# A helical minibinder on an SRPBCC domain protein from Xanthocytophaga

The surface that this binder covers on its target, a ligand-binding SRPBCC domain-containing protein from Xanthocytophaga, is largely hydrophobic. A helical stretch, nonpolar at one end and basic at the other, runs beside loops rich in phenylalanine.

Target sequence: MYFEIITEVRANFETVAGNFDQRLLTKVSPSFPPARLLRYDGNMPGNEVHVELNFLLFRQVWKSKIISFQKNEEHMVFVDEGTELPFFLSYWHHEHRVERKGQSSLIRDKVTFRTPLVITDYLMFPAMYLQFWSRKAKYRRYFRNLVFSEGGK

Starting binder, 76 residues: NDDDEEKIDKLIAAITAFLLALPLLVMNIVKLIRKLKAKKNGEDNDDEKIERTKSKIKILFPIVIATFQAVPYEAQ

Predicted starting complex, target first:
């Protein structure tokens, strides 16, 4: 299953790309399931990200590895791939992309996932899509607050 | 409006929880069936894993039902 979510934020490329870090990851995480960050090495190839998902009555660990990173003056792109996935996922590939758009930036989340069964691919798709769609408002809020706190001096 | 944004975030979280609970329930049922078949064939006899899978099913089913019922009533 594949989808892409595009978010425009009113912050320049340097600001957005420079703040794609642990704090952003935590702030844009979905409200459910609650996630606890166990490990975050960075966004360079070979770096790992480990997250514990709390489904309230049981917990699952998600481990990913960054497999590529590219950055120039117009875009920044890095890809994470699942290495140890929750029982309900068999494949995870997430391309993170930030693109310059004048004084604004576009954030693209390109997600490919599979579950152990074809029927659960379809059942999971609306949930995954809605979770990433909900990140749009969180991205906008985060960078709006960041720009105002830096500009309000 | 910040209060409206918080209410929308909570609604999205509730809908997301319901949408996630259904595929999780289906997968645990399939996992249980596979484990019971393996036990019946003498290939794998791990009663603790079977009981943990049953417990996940018992937990997930009410969550699916409760989440679905709570969302319509709170929208009123």
């Amino acid at each position: 299953m594949y989808f892409e979510i595009i978010t425009e934020v009113r912050a320049n490329f340097e600001t957005v790309a420079g703040n794609f870090d642990q704090r952003l990851l935590t702030k844009v995480s979905p409200s459910f399931p609650p996630a606890r960050l166990l490990r975050y090495d960075g966004n360079m190839p070979g770096n790992e990200v480990h997250v514990e998902l709390n489904f309230l009555l049981f917990r699952q660990v998600w481990k990913s590895k960054i497999i590529s990173f590219q950055k120039n003056e117009e875009h920044m792109v890095f890809v994470d791939e699942g290495t140890e996935l929750p029982f309900f996922l068999s494949y995870w590939h997430h391309e993170h992309r930030v693109e310059r758009k004048g004084q604004s930036s576009l954030i693209r989340d390109k997600v490919t996932f599979r579950t152990p069964l074809v029927i659960t691919d379809y059942l999971m798709f609306p949930a995954m899509y809605l979770q990433f769609w909900s990140r749009k408002a969180k991205y906008r809020r985060y960078f709006r607050n960041l720009v105002f706190s830096e500009g309000g001096k | 409006n910040d209060d409206d944004e918080e209410k929308i975030d909570k609604l999205i979280a509730a809908i997301t929880a319901f949408l996630l609970a259904l595929p999780l329930l289906v997968m645990n049922i399939v996992k249980l069936i596979r484990k019971l078949k393996a036990k019946k064939n003498g290939e794998d006899n791990d009663d603790e894993k079977i009981e943990r899978t049953k417990s996940k099913i018992k937990i997930l089913f009410p969550i699916v039902i409760a989440t679905f019922q709570a969302v319509p009533y709170e929208a009123q």

All structures and binding effects described here are computed, not measured.

The binder's first helix makes nearly all the contacts. Each step is compared with the parent, the best design so far.

## Step 1: Leu19 to Gln

Leu19 to Gln may render the binder less potent than the parent, the prediction suggests. Leu19 rests on target Pro126 and Ala127. The variant cannot be placed reliably, but a polar amide probably suits this nonpolar patch poorly.

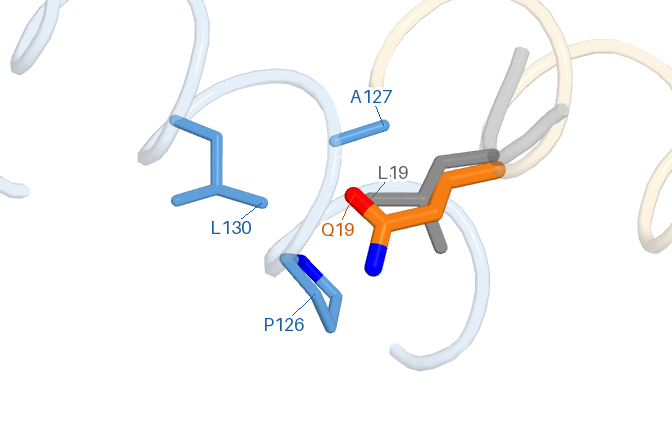
Leu19 to Gln, with the old side chain gray, the new one orange, and target Pro126, Ala127 and Leu130 blue. Each close-up shows one of several predicted models, with close polar atoms joined by dashes; the text goes by what most predictions agree on, which may be fewer bonds.

## Step 2: Ile15 to Val and Ile59 to Val

The computed binding call for this pair is no change, so the parent stays. Ile15 touches target Leu130, and Ile59 touches target Leu57. The valines' contacts are uncertain, though each keeps a branched hydrocarbon side chain, which may suffice.

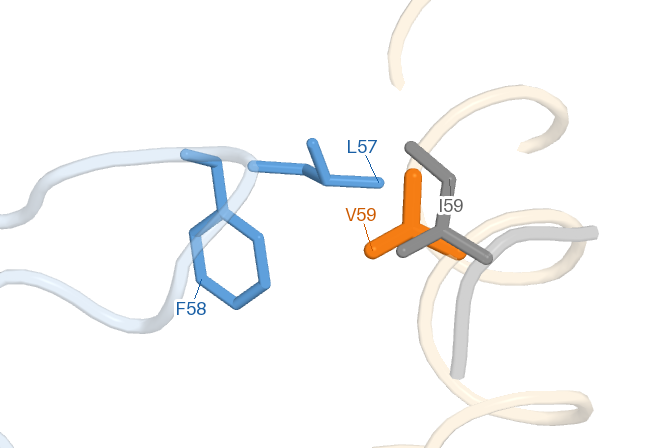
Ile59 to Val beside target Leu57 and Phe58.

## Step 3: Leu24 to Met and Val26 to Asn

Following these replacements, the binder is predicted to bind more weakly. Leu24 sits among target Phe55, Phe87 and Phe88, while Val26 meets target Thr120. Burying a polar asparagine could be costly, but no dependable pose emerges and neither replacement is isolated.

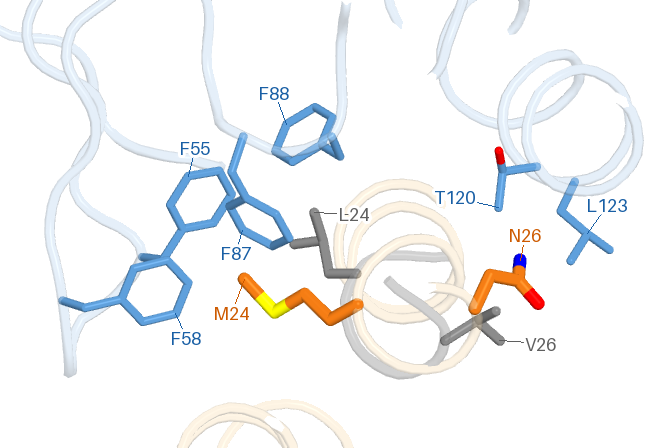
Leu24 to Met and Val26 to Asn with target Phe55, Phe58, Phe87, Phe88, Thr120 and Leu123.

## Step 4: Ile59 to Val

Ile59 to Val alone is likely neutral for modelled binding, and is not kept. Although the new arrangement is unresolved, this second-helix contact with target Leu57 seems not to need isoleucine's extra carbon.

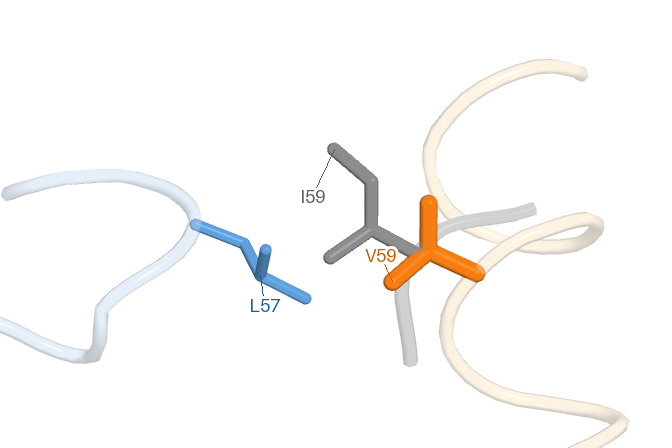
Ile59 to Val beside target Leu57.

## Step 5: Leu19 to Met and Arg34 to Ile

Once these replacements are made, the binder is expected to grip more loosely than the parent. Leu19 covers target Pro126 and Ala127, whereas Arg34 only grazes target Leu117. Flexible methionine may fit less snugly, but the variant's placement is uncertain and either change could be responsible.

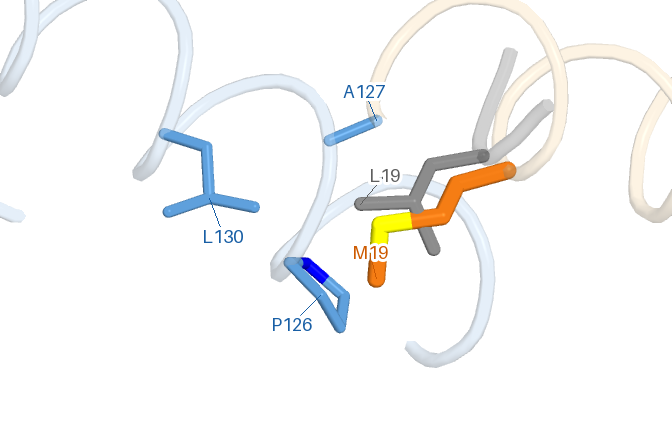
Leu19 to Met near target Pro126, Ala127 and Leu130.

## Step 6: Ala17 to Asp and Arg34 to Phe

This pair may lower the binder's predicted potency. Ala17 lies against target Phe32, where a carboxylate would probably shed water without gaining a partner. No reliable structure confirms this, and replacing Arg34, near target Leu117, may also contribute.

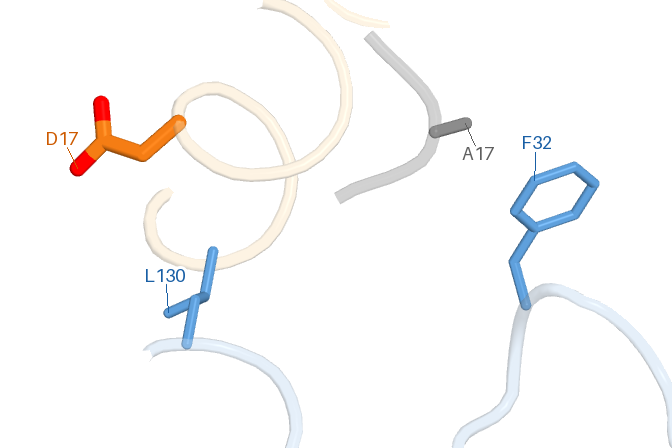
Ala17 to Asp, laid onto the parent's pose, with target Phe32 and Leu130.

## Step 7: Pro72 to Leu

The computed call for Pro72 to Leu is a loss. This second-helix proline has no lasting contact with the target, and the variant has no trustworthy pose, so contacts do not explain the result.

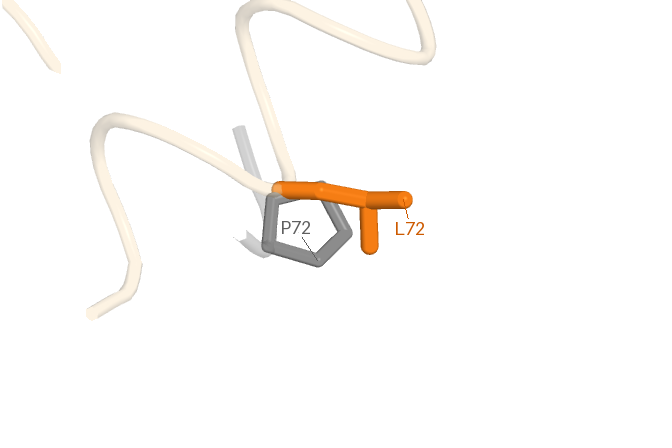
Pro72 to Leu, with no target residue close enough to draw.

## Step 8: Lys49 to Glu

Following Lys49 to Glu, the binder is modelled as binding more weakly. Lys49, in the second helix, has no regular partner on the target. The replacement reverses a charge, but leaves no credible complex from which to read a cause.

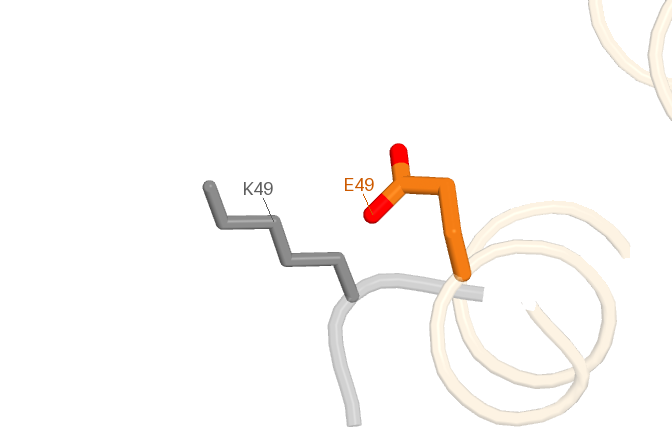
Lys49 to Glu, with no target residue within drawing range.

## Step 9: Pro23 to Arg

Pro23 to Arg is likely detrimental to predicted binding. Pro23 presses against target Leu123 and Met124. Where the arginine settles is unclear, but it is plausibly too long and too polar for this close hydrophobic contact.

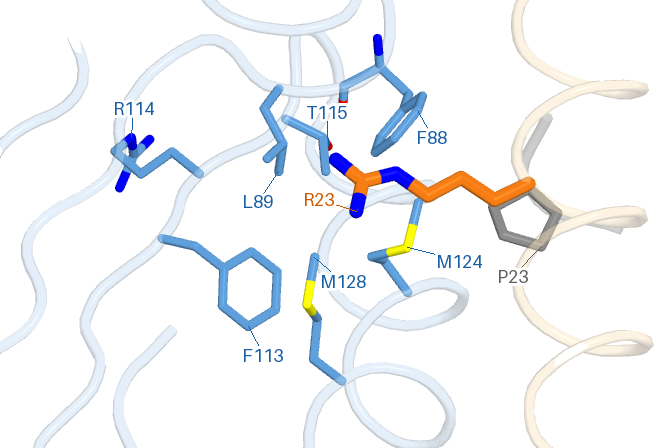
Pro23 to Arg, laid onto the parent's pose, with target residues including Phe88, Thr115, Met124 and Met128.

## Step 10: Ile12 to Met and Leu20 to Ala

With both replacements made, the expected grip is looser than the parent's. Ile12 contacts target Leu130 and Ser134, and Leu20 spans target Phe32, Met124 and Ala127. Alanine probably leaves a gap between loop and helix, although the pose is doubtful and the methionine may share responsibility.

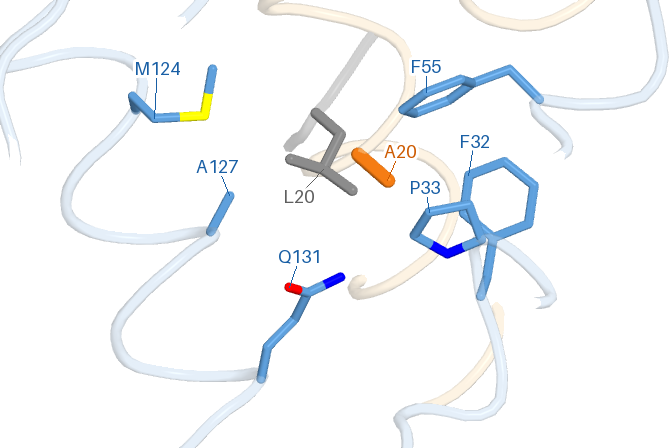
Leu20 to Ala, laid onto the parent's pose, with target Phe32, Pro33, Phe55, Met124, Ala127 and Gln131.

## Step 11: Thr16 to Ser and Arg34 to Asp

By prediction, these replacements may render the binder less potent, so the starting design remains the parent. Thr16 leans on target Gln131, and serine lacks its methyl group. Aspartate, a poor helix former, replaces an arginine that brushes target Leu117. Either could matter, and the new contacts are unknown.

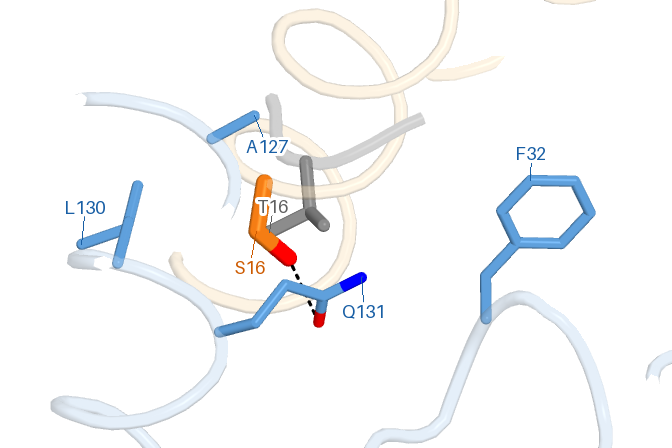
Thr16 to Ser among target Phe32, Ala127, Leu130 and Gln131.

## Step 12: Asp9 to Glu and Leu24 to Met

The computed call for this pair is no change, and it is not carried forward. Glu9 preserves the salt bridge to target Arg141, and Met24 keeps the contacts with target Phe55, Phe87 and Phe88. Binder Pro23 additionally reaches target Thr120. Conserved charge and hydrophobicity plausibly explain the tolerance.

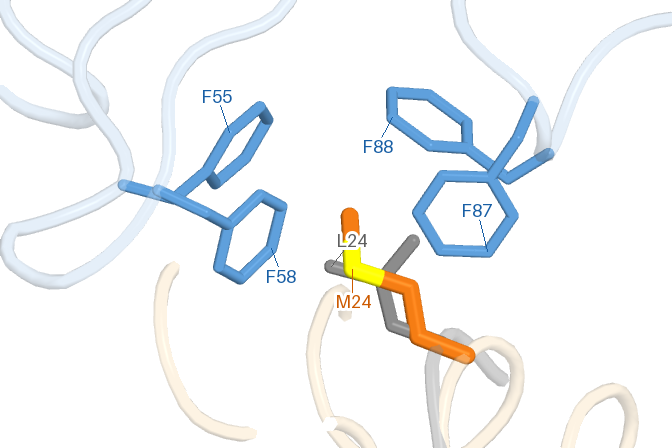
Leu24 to Met among target Phe55, Phe58, Phe87 and Phe88.

## Step 13: Pro23 to Thr

Following Pro23 to Thr, the binder is predicted to bind far more strongly, and becomes the parent. Where proline touches target Leu123 and Met124, threonine touches Thr120 and Met124.

Contacts also shift far along the helix. Binder Asp9 trades its salt bridge with target Arg141 for one with Lys138 and gains a hydrogen bond to target Ser31, while binder Glu5 reaches target Ala137. Binder Leu20 and Leu24 lose target Ala127 and Phe88, respectively.

Threonine restores the backbone hydrogen-bond donor that proline lacks, which may let the helix seat differently. Arginine does so too, yet fares poorly, so compact size probably matters as well.

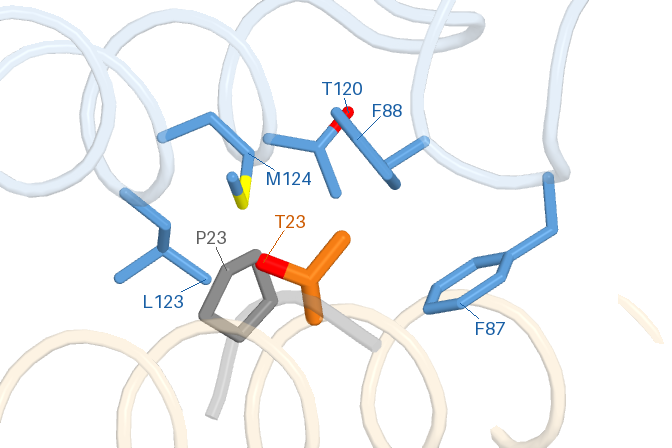
Pro23 to Thr with target Phe87, Phe88, Thr120, Leu123 and Met124.

## Step 14: Val26 to Pro

Val26 to Pro is likely detrimental to modelled binding. In this parent Val26 rests on target Leu123, whereas proline meets Ile119. Binder Leu20, Thr23 and Leu24 lose target Pro33, Met124 and Phe58, respectively, suggesting that proline distorts the helix and unseats its neighbours.

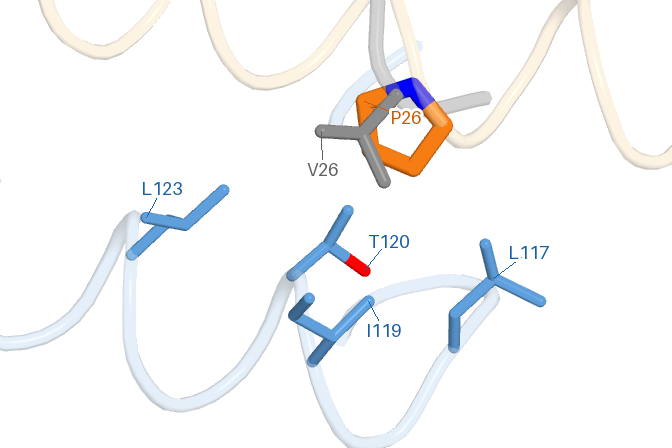
Val26 to Pro near target Leu117, Ile119, Thr120 and Leu123.

## Step 15: Arg34 to Lys

Once Arg34 becomes Lys, the binder is expected to grip about as tightly as the parent, which is retained. Arginine's glancing contact with target Leu117 disappears and apparently contributes little, while the positive charge is preserved.

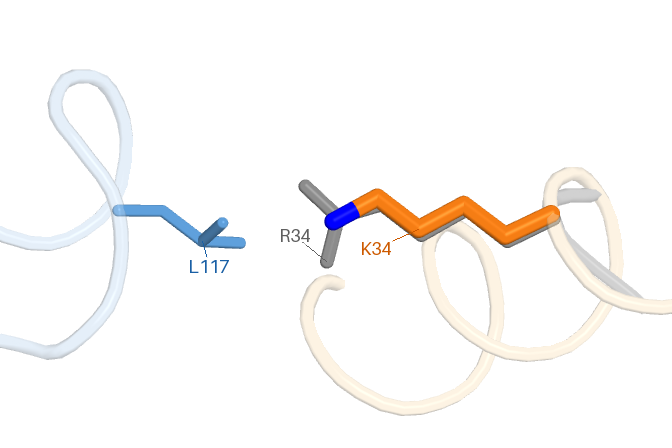
Arg34 to Lys near target Leu117.

## Step 16: Asp9 to Glu and Pro72 to Leu

This pair may raise the binder's predicted potency, and both replacements are carried forward. Glu9 keeps the salt bridge to target Lys138 and the hydrogen bond to Ser31. It also nestles against that serine and hydrogen-bonds to its backbone. Position 72 still has no persistent target contact.

Glutamate's longer reach is a plausible explanation, but neither replacement is tested alone on this parent. Both appear earlier without benefit, so their value may depend on the seating that accompanies Thr23.

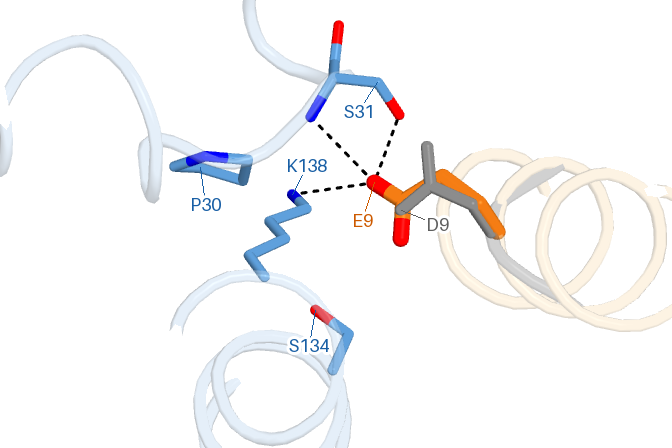
Asp9 to Glu with target Pro30, Ser31, Ser134 and Lys138.

## Step 17: Leu22 to Gln and Val26 to Phe

The computed call for this pair is a loss. Leu22 and Val26 both contact target Leu123. Gln22 scarcely reaches it, and bulky Phe26 lies against target Ile119 instead. Uncovering Leu123 is a likely cause, though the two effects cannot be separated.

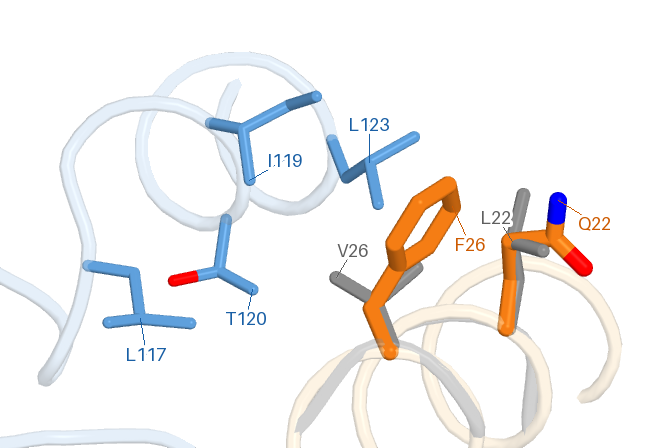
Leu22 to Gln and Val26 to Phe near target Leu117, Ile119, Thr120 and Leu123.

## The resulting design

The best design combines Asp9 to Glu, Pro23 to Thr and Pro72 to Leu. Its predicted binding is far better than that of the starting design, and its interface is modelled with confidence.

Final sequence: NDDDEEKIEKLIAAITAFLLALTLLVMNIVKLIRKLKAKKNGEDNDDEKIERTKSKIKILFPIVIATFQAVLYEAQ

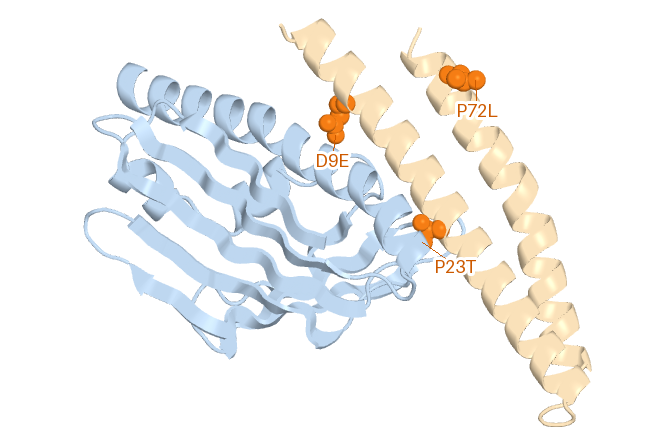
The whole final complex, with the target pale blue, the binder pale orange, and side chains that differ from the start as orange spheres.

## What this target wants from a binder

The predictions favor a helix with a long aliphatic face. At its centre, binder Leu20 contacts target Phe32, Phe55, Phe87, Phe88 and Met124, while binder Ala17, Leu24 and Met27 also meet the aromatic loops. Along the target's helical stretch, binder Ile12 and Ile15 cover Leu130, Leu19 covers Pro126 and Ala127, and Leu22 and Val26 cover Leu123. Binder Val30 extends the face to target Leu117.

The clearest preference is for compact threonine at position 23, against target Thr120 and Met124. Toward the basic end, the favored design turns polar: binder Thr16 hydrogen-bonds to target Gln131, Glu5 pairs with target Arg141, and Glu9 links target Lys138 and Ser31.

Conservative changes at binder positions 15, 34 and 59 appear tolerated. The predictions disfavor proline at 23 or 26, arginine at 23, glutamine at 19 and, for unexplained reasons, glutamate at 49. Less certainly, because the evidence comes from paired replacements, they also argue against charging position 17, shrinking Leu20, or putting polar or bulky side chains over target Leu123.